# Designing a minibinder against an ArsR/SmtB family transcription factor

The target is an ArsR/SmtB family transcription factor from Pseudonocardiaceae.

Target sequence: MRFLDVVHALSDPLRLGIVAALARTPDVPCGGFDLPVGKSASSRHFRILRESGVVRQWDEGTRRLNTLRKSECDRRFPGLLDLAILEGQPFRVDVTHHSAEASNYSR

Starting binder sequence: GELKLSKEQRERIAKALRDDRLFKLLQRLAAMVQGEDDEDDDEEYSDEEFFKLASEFIDFLYANGILSDDELRELQEKAEEAREKRRKKQ

In silico complex, binder last:
Amino acid sequence: MRFLDVVHALSDPLRLGIVAALARTPDVPCGGFDLPVGKSASSRHFRILRESGVVRQWDEGTRRLNTLRKSECDRRFPGLLDLAILEGQPFRVDVTHHSAEASNYSR
Amino acid sequence: GELKLSKEQRERIAKALRDDRLFKLLQRLAAMVQGEDDEDDDEEYSDEEFFKLASEFIDFLYANGILSDDELRELQEKAEEAREKRRKKQ
């Protein structure tokens, strides 16, 4: 976990929104985020977060789940992730099952 | 010793990293290291003034073990590249 990689991961409004959303709700599949970007851009954002060490990913069935590596980030860089969570609140990335799958009943 | 931060050091680092202005400065530094500076507003800031403002913070982070030797070297290389880019741009 390198400081500059973590800060770079936290330097995009959408990634800050994802981080803030994961602070509220852990263990979210990549498809469970309501993101205003296409699939390849979304995948890039999650890759950057994972490769920096900010987010832990693991497979559960056919889905890849995400959660913050909060304890490790706080140990390595005290206060940084807390600020990122705060700075991410205005970007309003929601994690709801109805917006990801349940609300899309006609498609 | 590696991550042997005293409680007092942890509080000082946490206070510095929670500063909004320093966070934005760090975001610009990290983007520069990643080569994502073509859409940034670094054209509006003097590179010399930007790196002067950043240098004290970089020194603080390095002295407290937050930045590695390699990361400091990467920042120094990007600073030199930015100076050469400005010279060519006129």
């Amino acid at each position: 976990m390198r400081f500059l990689d973590v800060v770079h991961a936290l330097s995009d409004p959408l990634r800050l929104g994802i981080v803030a959303a994961l602070a509220r709700t852990p263990d979210v599949p990549c498809g469970g985020f309501d993101l205003p970007v296409g699939k390849s851009a979304s995948s890039r954002h999650f890759r950057i977060l994972r490769e920096s060490g900010v987010v832990r990913q693991w497979d559960e069935g056919t889905r890849r789940l995400n959660t913050l590596r909060k304890s490790e980030c706080d140990r390595r860089f005290p206060g940084l992730l807390d600020l990122a969570i705060l700075e991410g609140q205005p970007f309003r990335v929601d994690v709801t099952h109805h917006s990801a799958e349940a609300s899309n009943y006609s498609r | 010793g590696e991550l042997k931060l005293s409680k007092e050091q942890r509080e000082r680092i946490a206070k510095a990293l929670r500063d909004d202005r320093l966070f934005k400065l760090l975001q610009r530094l990290a983007a520069m290291v990643q080569g994502e500076d073509d859409e940034d507003d670094d054209e509006e800031y003097s590179d010399e003034e930007f790196f002067k403002l950043a240098s004290e913070f970089i020194d603080f982070l390095y002295a407290n073990g937050i930045l590695s030797d390699d990361e400091l070297r990467e920042l120094q290389e990007k600073a030199e590249e930015a100076r050469e880019k400005r010279r060519k741009k006129q």

All structures and binding outcomes here are computed predictions, with no experimental measurements behind them.

## Variant 1

Changing the binder's Asp20 to Ser, Gln27 to Thr and Leu75 to Lys was predicted to impair binding severely. Gln27 had hydrogen-bonded to the backbone of target Leu10, Leu75 had rested against target Leu4, and Asp20 had sat near target Glu87. The variant could not be placed reliably on the target, and no single substitution could be blamed.

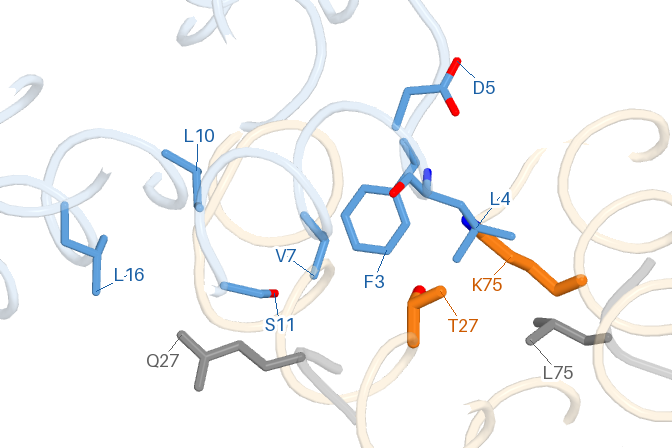
Gln27 to Thr and Leu75 to Lys, overlaid on the earlier pose near target Leu4, Leu10 and Ser11, with old side chains gray, new ones orange and target residues blue. The close-ups each come from a single predicted structure, whose polar contacts are dashed; the text follows the consensus of the predictions, so the two can differ.

## Variant 2

Phe23 to Tyr reduced predicted binding relative to the starting design. Phe23, in the binder's second helix, had nestled among target Leu80, Leu83, Ala84 and Glu87. Tyrosine gave no dependable pose, perhaps because this largely oily site had no room or partner for its hydroxyl.

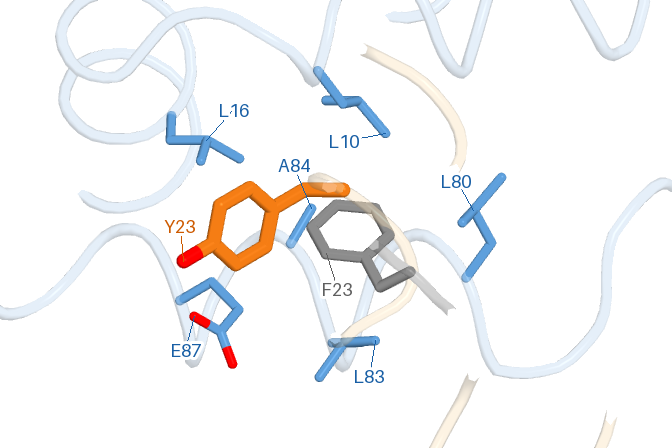
Phe23 to Tyr, overlaid on the earlier pose beside target Leu80, Leu83, Ala84 and Glu87.

## Variant 3

The binder with Ala31 to Arg was a stronger predicted hit and became the best design so far. Alanine had made no lasting target contact, whereas arginine reached from the second helix to hydrogen-bond with the backbone of target Ser11. That bond apparently outweighed some lost contacts between binder Leu67 and Glu71 and target Phe3 and Leu4.

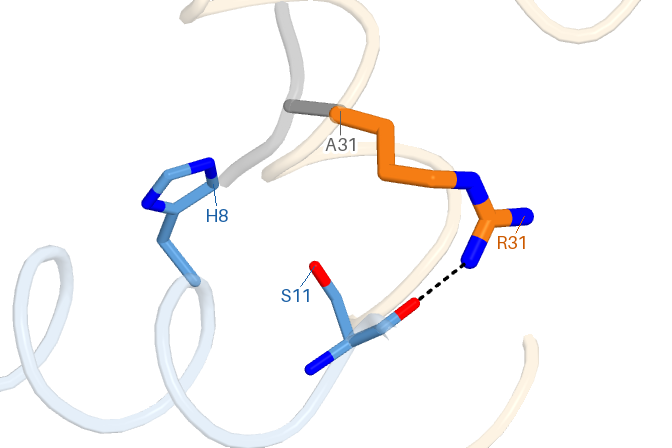
Ala31 to Arg, with target His8 and Ser11.

## Variant 4

The variant combining Arg18 to Val and Ala30 to Tyr was predicted to lower affinity sharply. Val18 met target Gly79, while Tyr30 kept alanine's contacts with target Val7 and His8 and added a hydrogen bond to the backbone of target Leu4. However, binder Arg10 lost its hydrogen bonds to the backbone of target Asp74 and Arg75. The bulky tyrosine may have shifted the binder, though it was not tested alone.

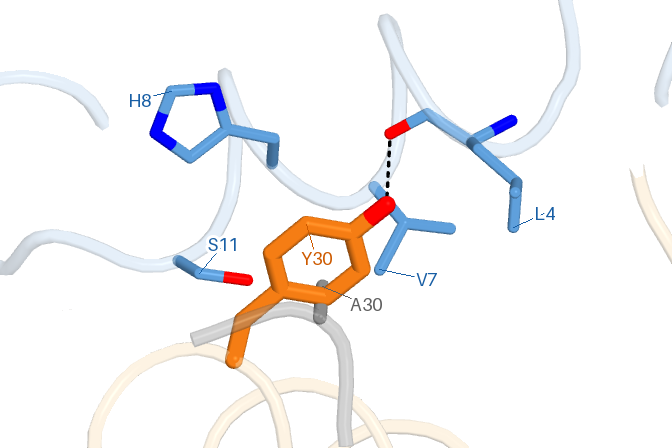
Ala30 to Tyr, with target Leu4, Val7 and His8.

## Variant 5

Following Asp20 to Pro, the complex was predicted to bind more strongly, and proline was kept. Aspartate had placed a negative charge near target Glu87, whereas proline only grazed target Leu83 and Glu87. Binder Leu17, Phe23 and Leu67 also gained hydrophobic contacts.

Relief of charge repulsion probably helped, and proline may also suit the start of the second helix. Serine had removed the same charge in variant 1, but two other substitutions obscured its effect.

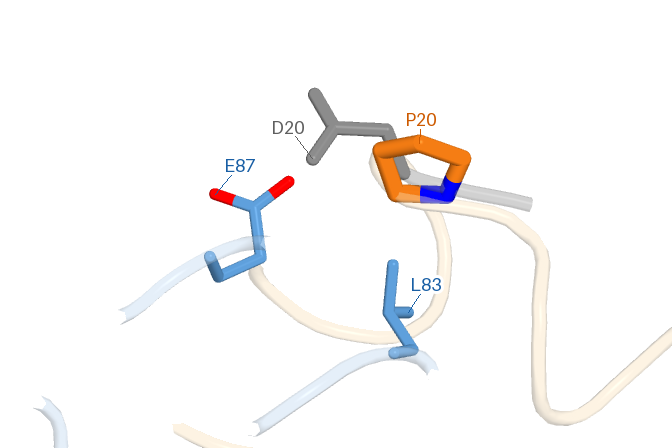
Asp20 to Pro, with target Leu83 and Glu87.

## Variant 6

Together, Arg18 to Lys, Leu26 to Glu and Arg31 to Gln were predicted to be very detrimental to binding compared with the best design so far. No credible pose emerged. The original residues had contacted target Gly79, Phe3 and Ser11, respectively. Putting a charge against Phe3 and shortening the side chain that reached Ser11 were both plausible causes.

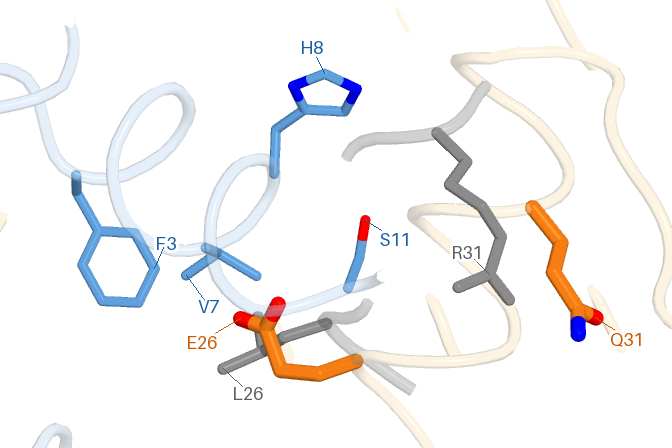
Leu26 to Glu and Arg31 to Gln, overlaid on the earlier pose near target Phe3 and Ser11.

## Variant 7

Gly1 to Asn, Leu5 to Met and Ile13 to Ala were predicted to improve binding, and all three were carried forward. Binder positions 1 and 5 made no persistent target contact before or after, and Ala13 only brushed target Pro78, where isoleucine had sat firmly. Binder Leu67 and Glu71 also lost touch with target Leu4. The contacts did not explain the gain.

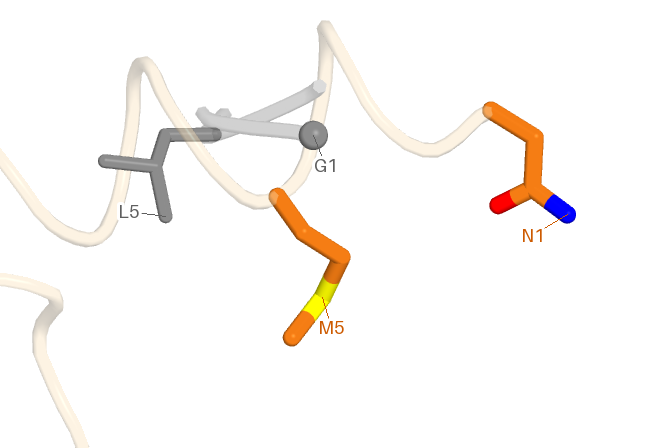
Leu5 to Met and Gly1 to Asn, with the old binder overlaid on the new pose and no target residue close enough to draw.

## Variant 8

Gln27 to Thr with Ile66 to Val raised predicted binding, giving a new best design so far. Thr27 gave up the hydrogen bond to target Leu10 but lay against target Val7 and Ser11, which may suit its short, branched side chain. Val66 preserved the loop's contacts with target Phe3 and Phe77, and binder Phe23 now reached target Leu16.

Neither substitution could take sole credit, but Thr27, also present in variant 1, was evidently acceptable in this background.

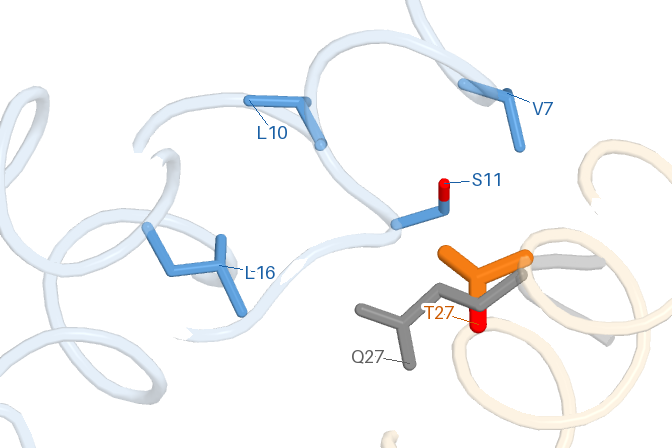
Gln27 to Thr, with target Val7, Leu10, Ser11 and Leu16.

## Variant 9

The binder with Phe23 to Trp, Val66 to Ala and Asp70 to Glu was a far weaker predicted hit, with no trustworthy pose. Asp70 had only skimmed target Arg2, so the other two were likelier causes. Tryptophan may have overfilled the site that held Phe23, and alanine offered less surface to cover target Phe3 and Phe77.

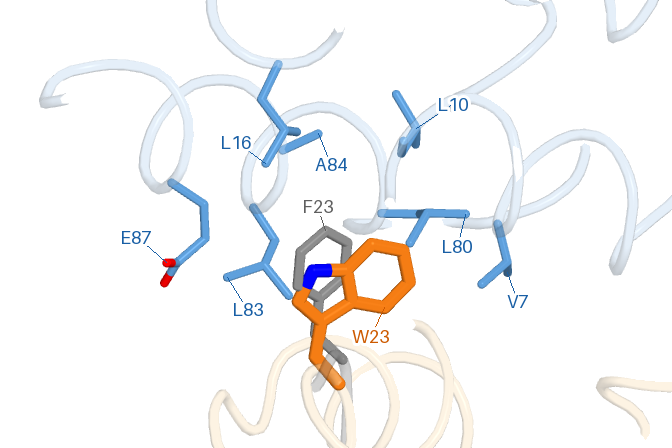
Phe23 to Trp, with target Leu10, Leu16, Leu80 and Leu83.

## Variant 10

The variant carrying Arg18 to Ala, Glu39 to Pro and Ile58 to Leu was predicted to roughly preserve affinity and was not adopted. Ala18 still touched target Gly79, suggesting that this contact did not need a long side chain. Binder positions 39 and 58 formed no stable target contacts in either version.

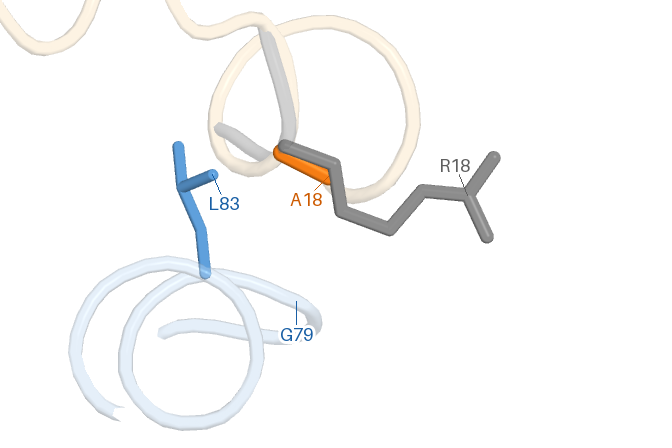
Arg18 to Ala, with target Gly79 and Leu83.

## Variant 11

Following Ala30 to Val, Gln34 to Ala and Val66 to Leu, modelled binding was greatly impaired. Val30 added a contact with target Leu4, but binder Thr27 lost target Val7. Ala34 kept little of glutamine's contact with target His8, and Leu66 retained target Phe77 while losing Phe3. The larger side chains at 30 and 66 may have disturbed a close fit.

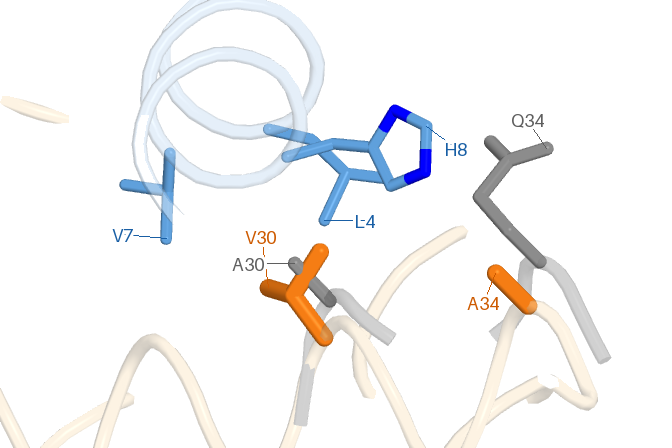
Ala30 to Val and Gln34 to Ala, with target Leu4, Val7 and His8.

## Variant 12

Asp59 to Arg was computed to be roughly neutral for binding, so the best design so far stood. Neither residue engaged the target from this spot in the binder's third helix, which probably explains why reversing the charge mattered so little.

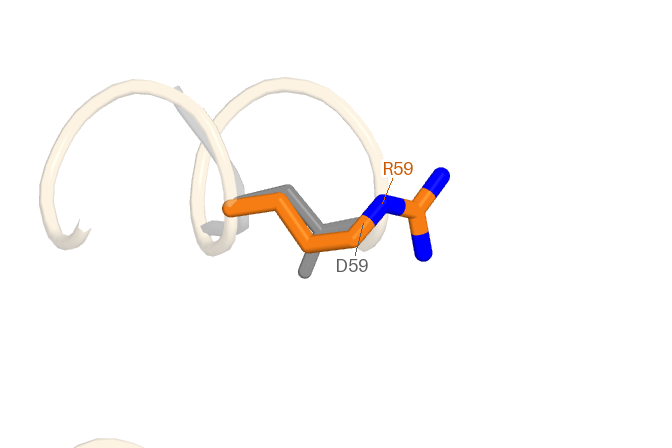
Asp59 to Arg, with no target residue close enough to draw.

## Variant 13

Arg18 to Ala with Gln34 to Ala made little difference to predicted binding, and neither was kept. The alanines maintained the contacts with target Gly79 and His8, respectively. This suggested that Ala34 was not the main problem in variant 11.

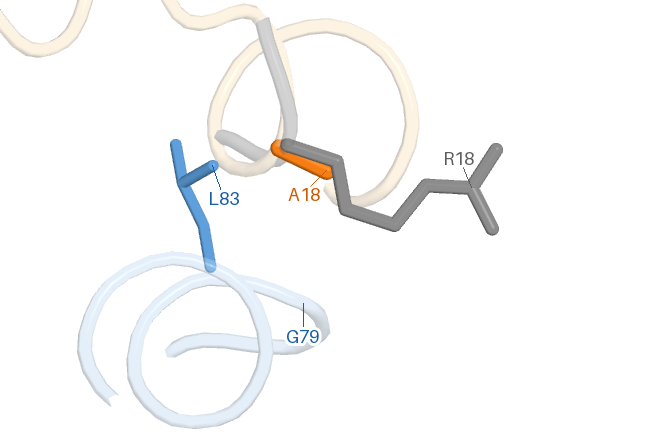
Arg18 to Ala, with target Gly79 and Leu83.

## Variant 14

Ala14 to Gly, Arg18 to Tyr and Leu61 to Arg greatly reduced predicted binding. Tyr18 spread across target Pro78, Gly79, Leu80 and Leu83, but Gly14 nearly lost Pro78, and Arg61 brought a charge against target Phe3. Binder Arg10 again lost its hydrogen bonds, and binder Met5, which had come to touch Pro78, let go. Tyrosine's extra contacts apparently could not compensate.

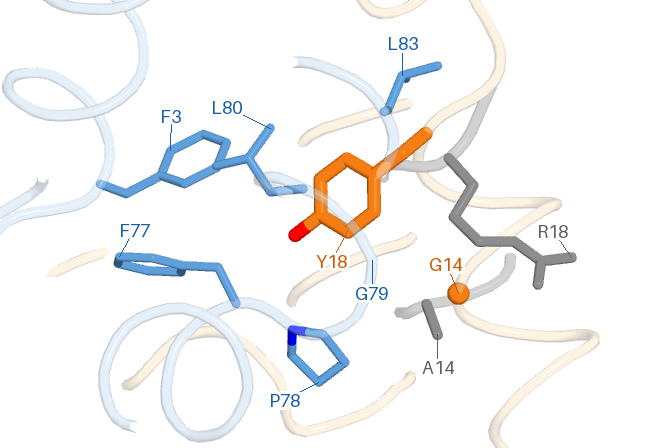
Arg18 to Tyr and Ala14 to Gly, with target Pro78, Gly79, Leu80 and Leu83.

## Variant 15

The binder with Ala30 to Val alone was a weaker predicted hit than the best design so far. Valine again added target Leu4 to alanine's contacts with Val7 and His8, and binder Thr27 again lost Val7. Binder Phe23 also slipped from target Ala84. Together with the tyrosine in variant 4, this suggested that extra bulk at position 30 pushes neighboring residues out of place.

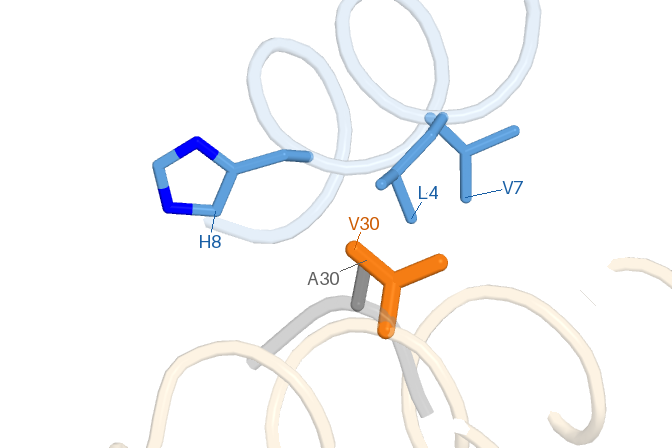
Ala30 to Val, with target Leu4, Val7 and His8.

## Variant 16

The variant with Ala13 to Ser, Leu17 to Lys and Gln34 to Lys was predicted to be strongly affinity-lowering. Leu17 had sat among target Phe3, Phe77, Pro78 and Leu80, whereas lysine merely grazed target Leu83. Ser13 left Pro78, and binder Arg10 lost its hydrogen bonds. Lys34 gained a salt bridge with target Asp5, but losing leucine from its hydrophobic site probably mattered more.

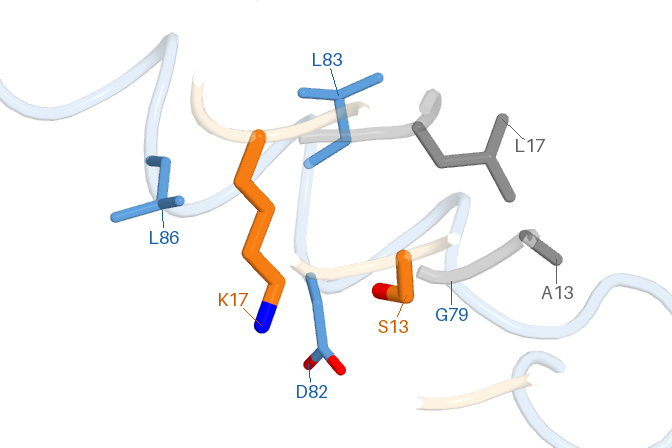
Leu17 to Lys and Ala13 to Ser, with the old binder overlaid on the new pose near target Gly79, Asp82, Leu83 and Leu86.

## The final design

Variant 8 was the best overall, with a confidently modelled interface and far better predicted binding than the start. It carried Gly1 to Asn, Leu5 to Met, Ile13 to Ala, Asp20 to Pro, Gln27 to Thr, Ala31 to Arg and Ile66 to Val.

Final sequence: NELKMSKEQRERAAKALRDPRLFKLLTRLARMVQGEDDEDDDEEYSDEEFFKLASEFIDFLYANGVLSDDELRELQEKAEEAREKRRKKQ

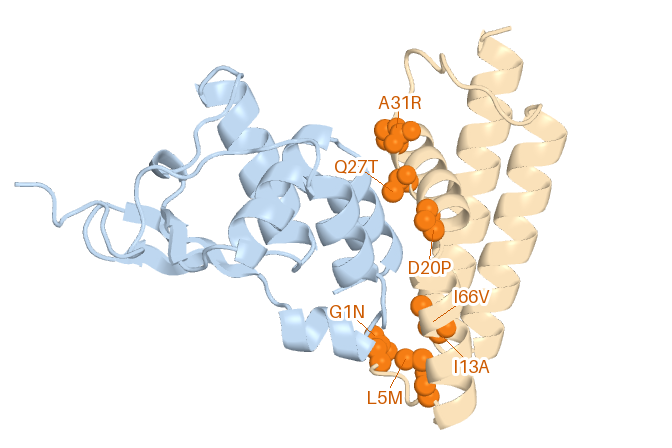
The final complex, with the target pale blue, the binder pale orange and side chains that differ from the start as orange spheres.

## What this target wants

The predictions favor a close-fitting hydrophobic center. Binder Phe23 fills the site formed by target Leu10, Leu16, Leu80, Leu83 and Ala84, while binder Leu17, Leu26, Leu61 and Val66 surround target Phe3. Compact side chains suit the flanks, with Ala14 against target Pro78, and Thr27 and Ala30 against target Val7.

At the edges, the models favor arginines that reach the target's backbone: binder Arg31 to Ser11, and Arg10 to Asp74 and Arg75. Binder Glu36 and Glu74 form salt bridges with target Arg44 and Arg2, though neither was varied. Near target Glu87, proline is preferred to aspartate at binder position 20.

The predictions argue against enlarging binder Phe23 or Ala30. Less directly, since these changes came in combinations, they also argue against charges at binder positions 17, 26 and 61, and against gaining local contacts at the cost of Arg10's hydrogen bonds.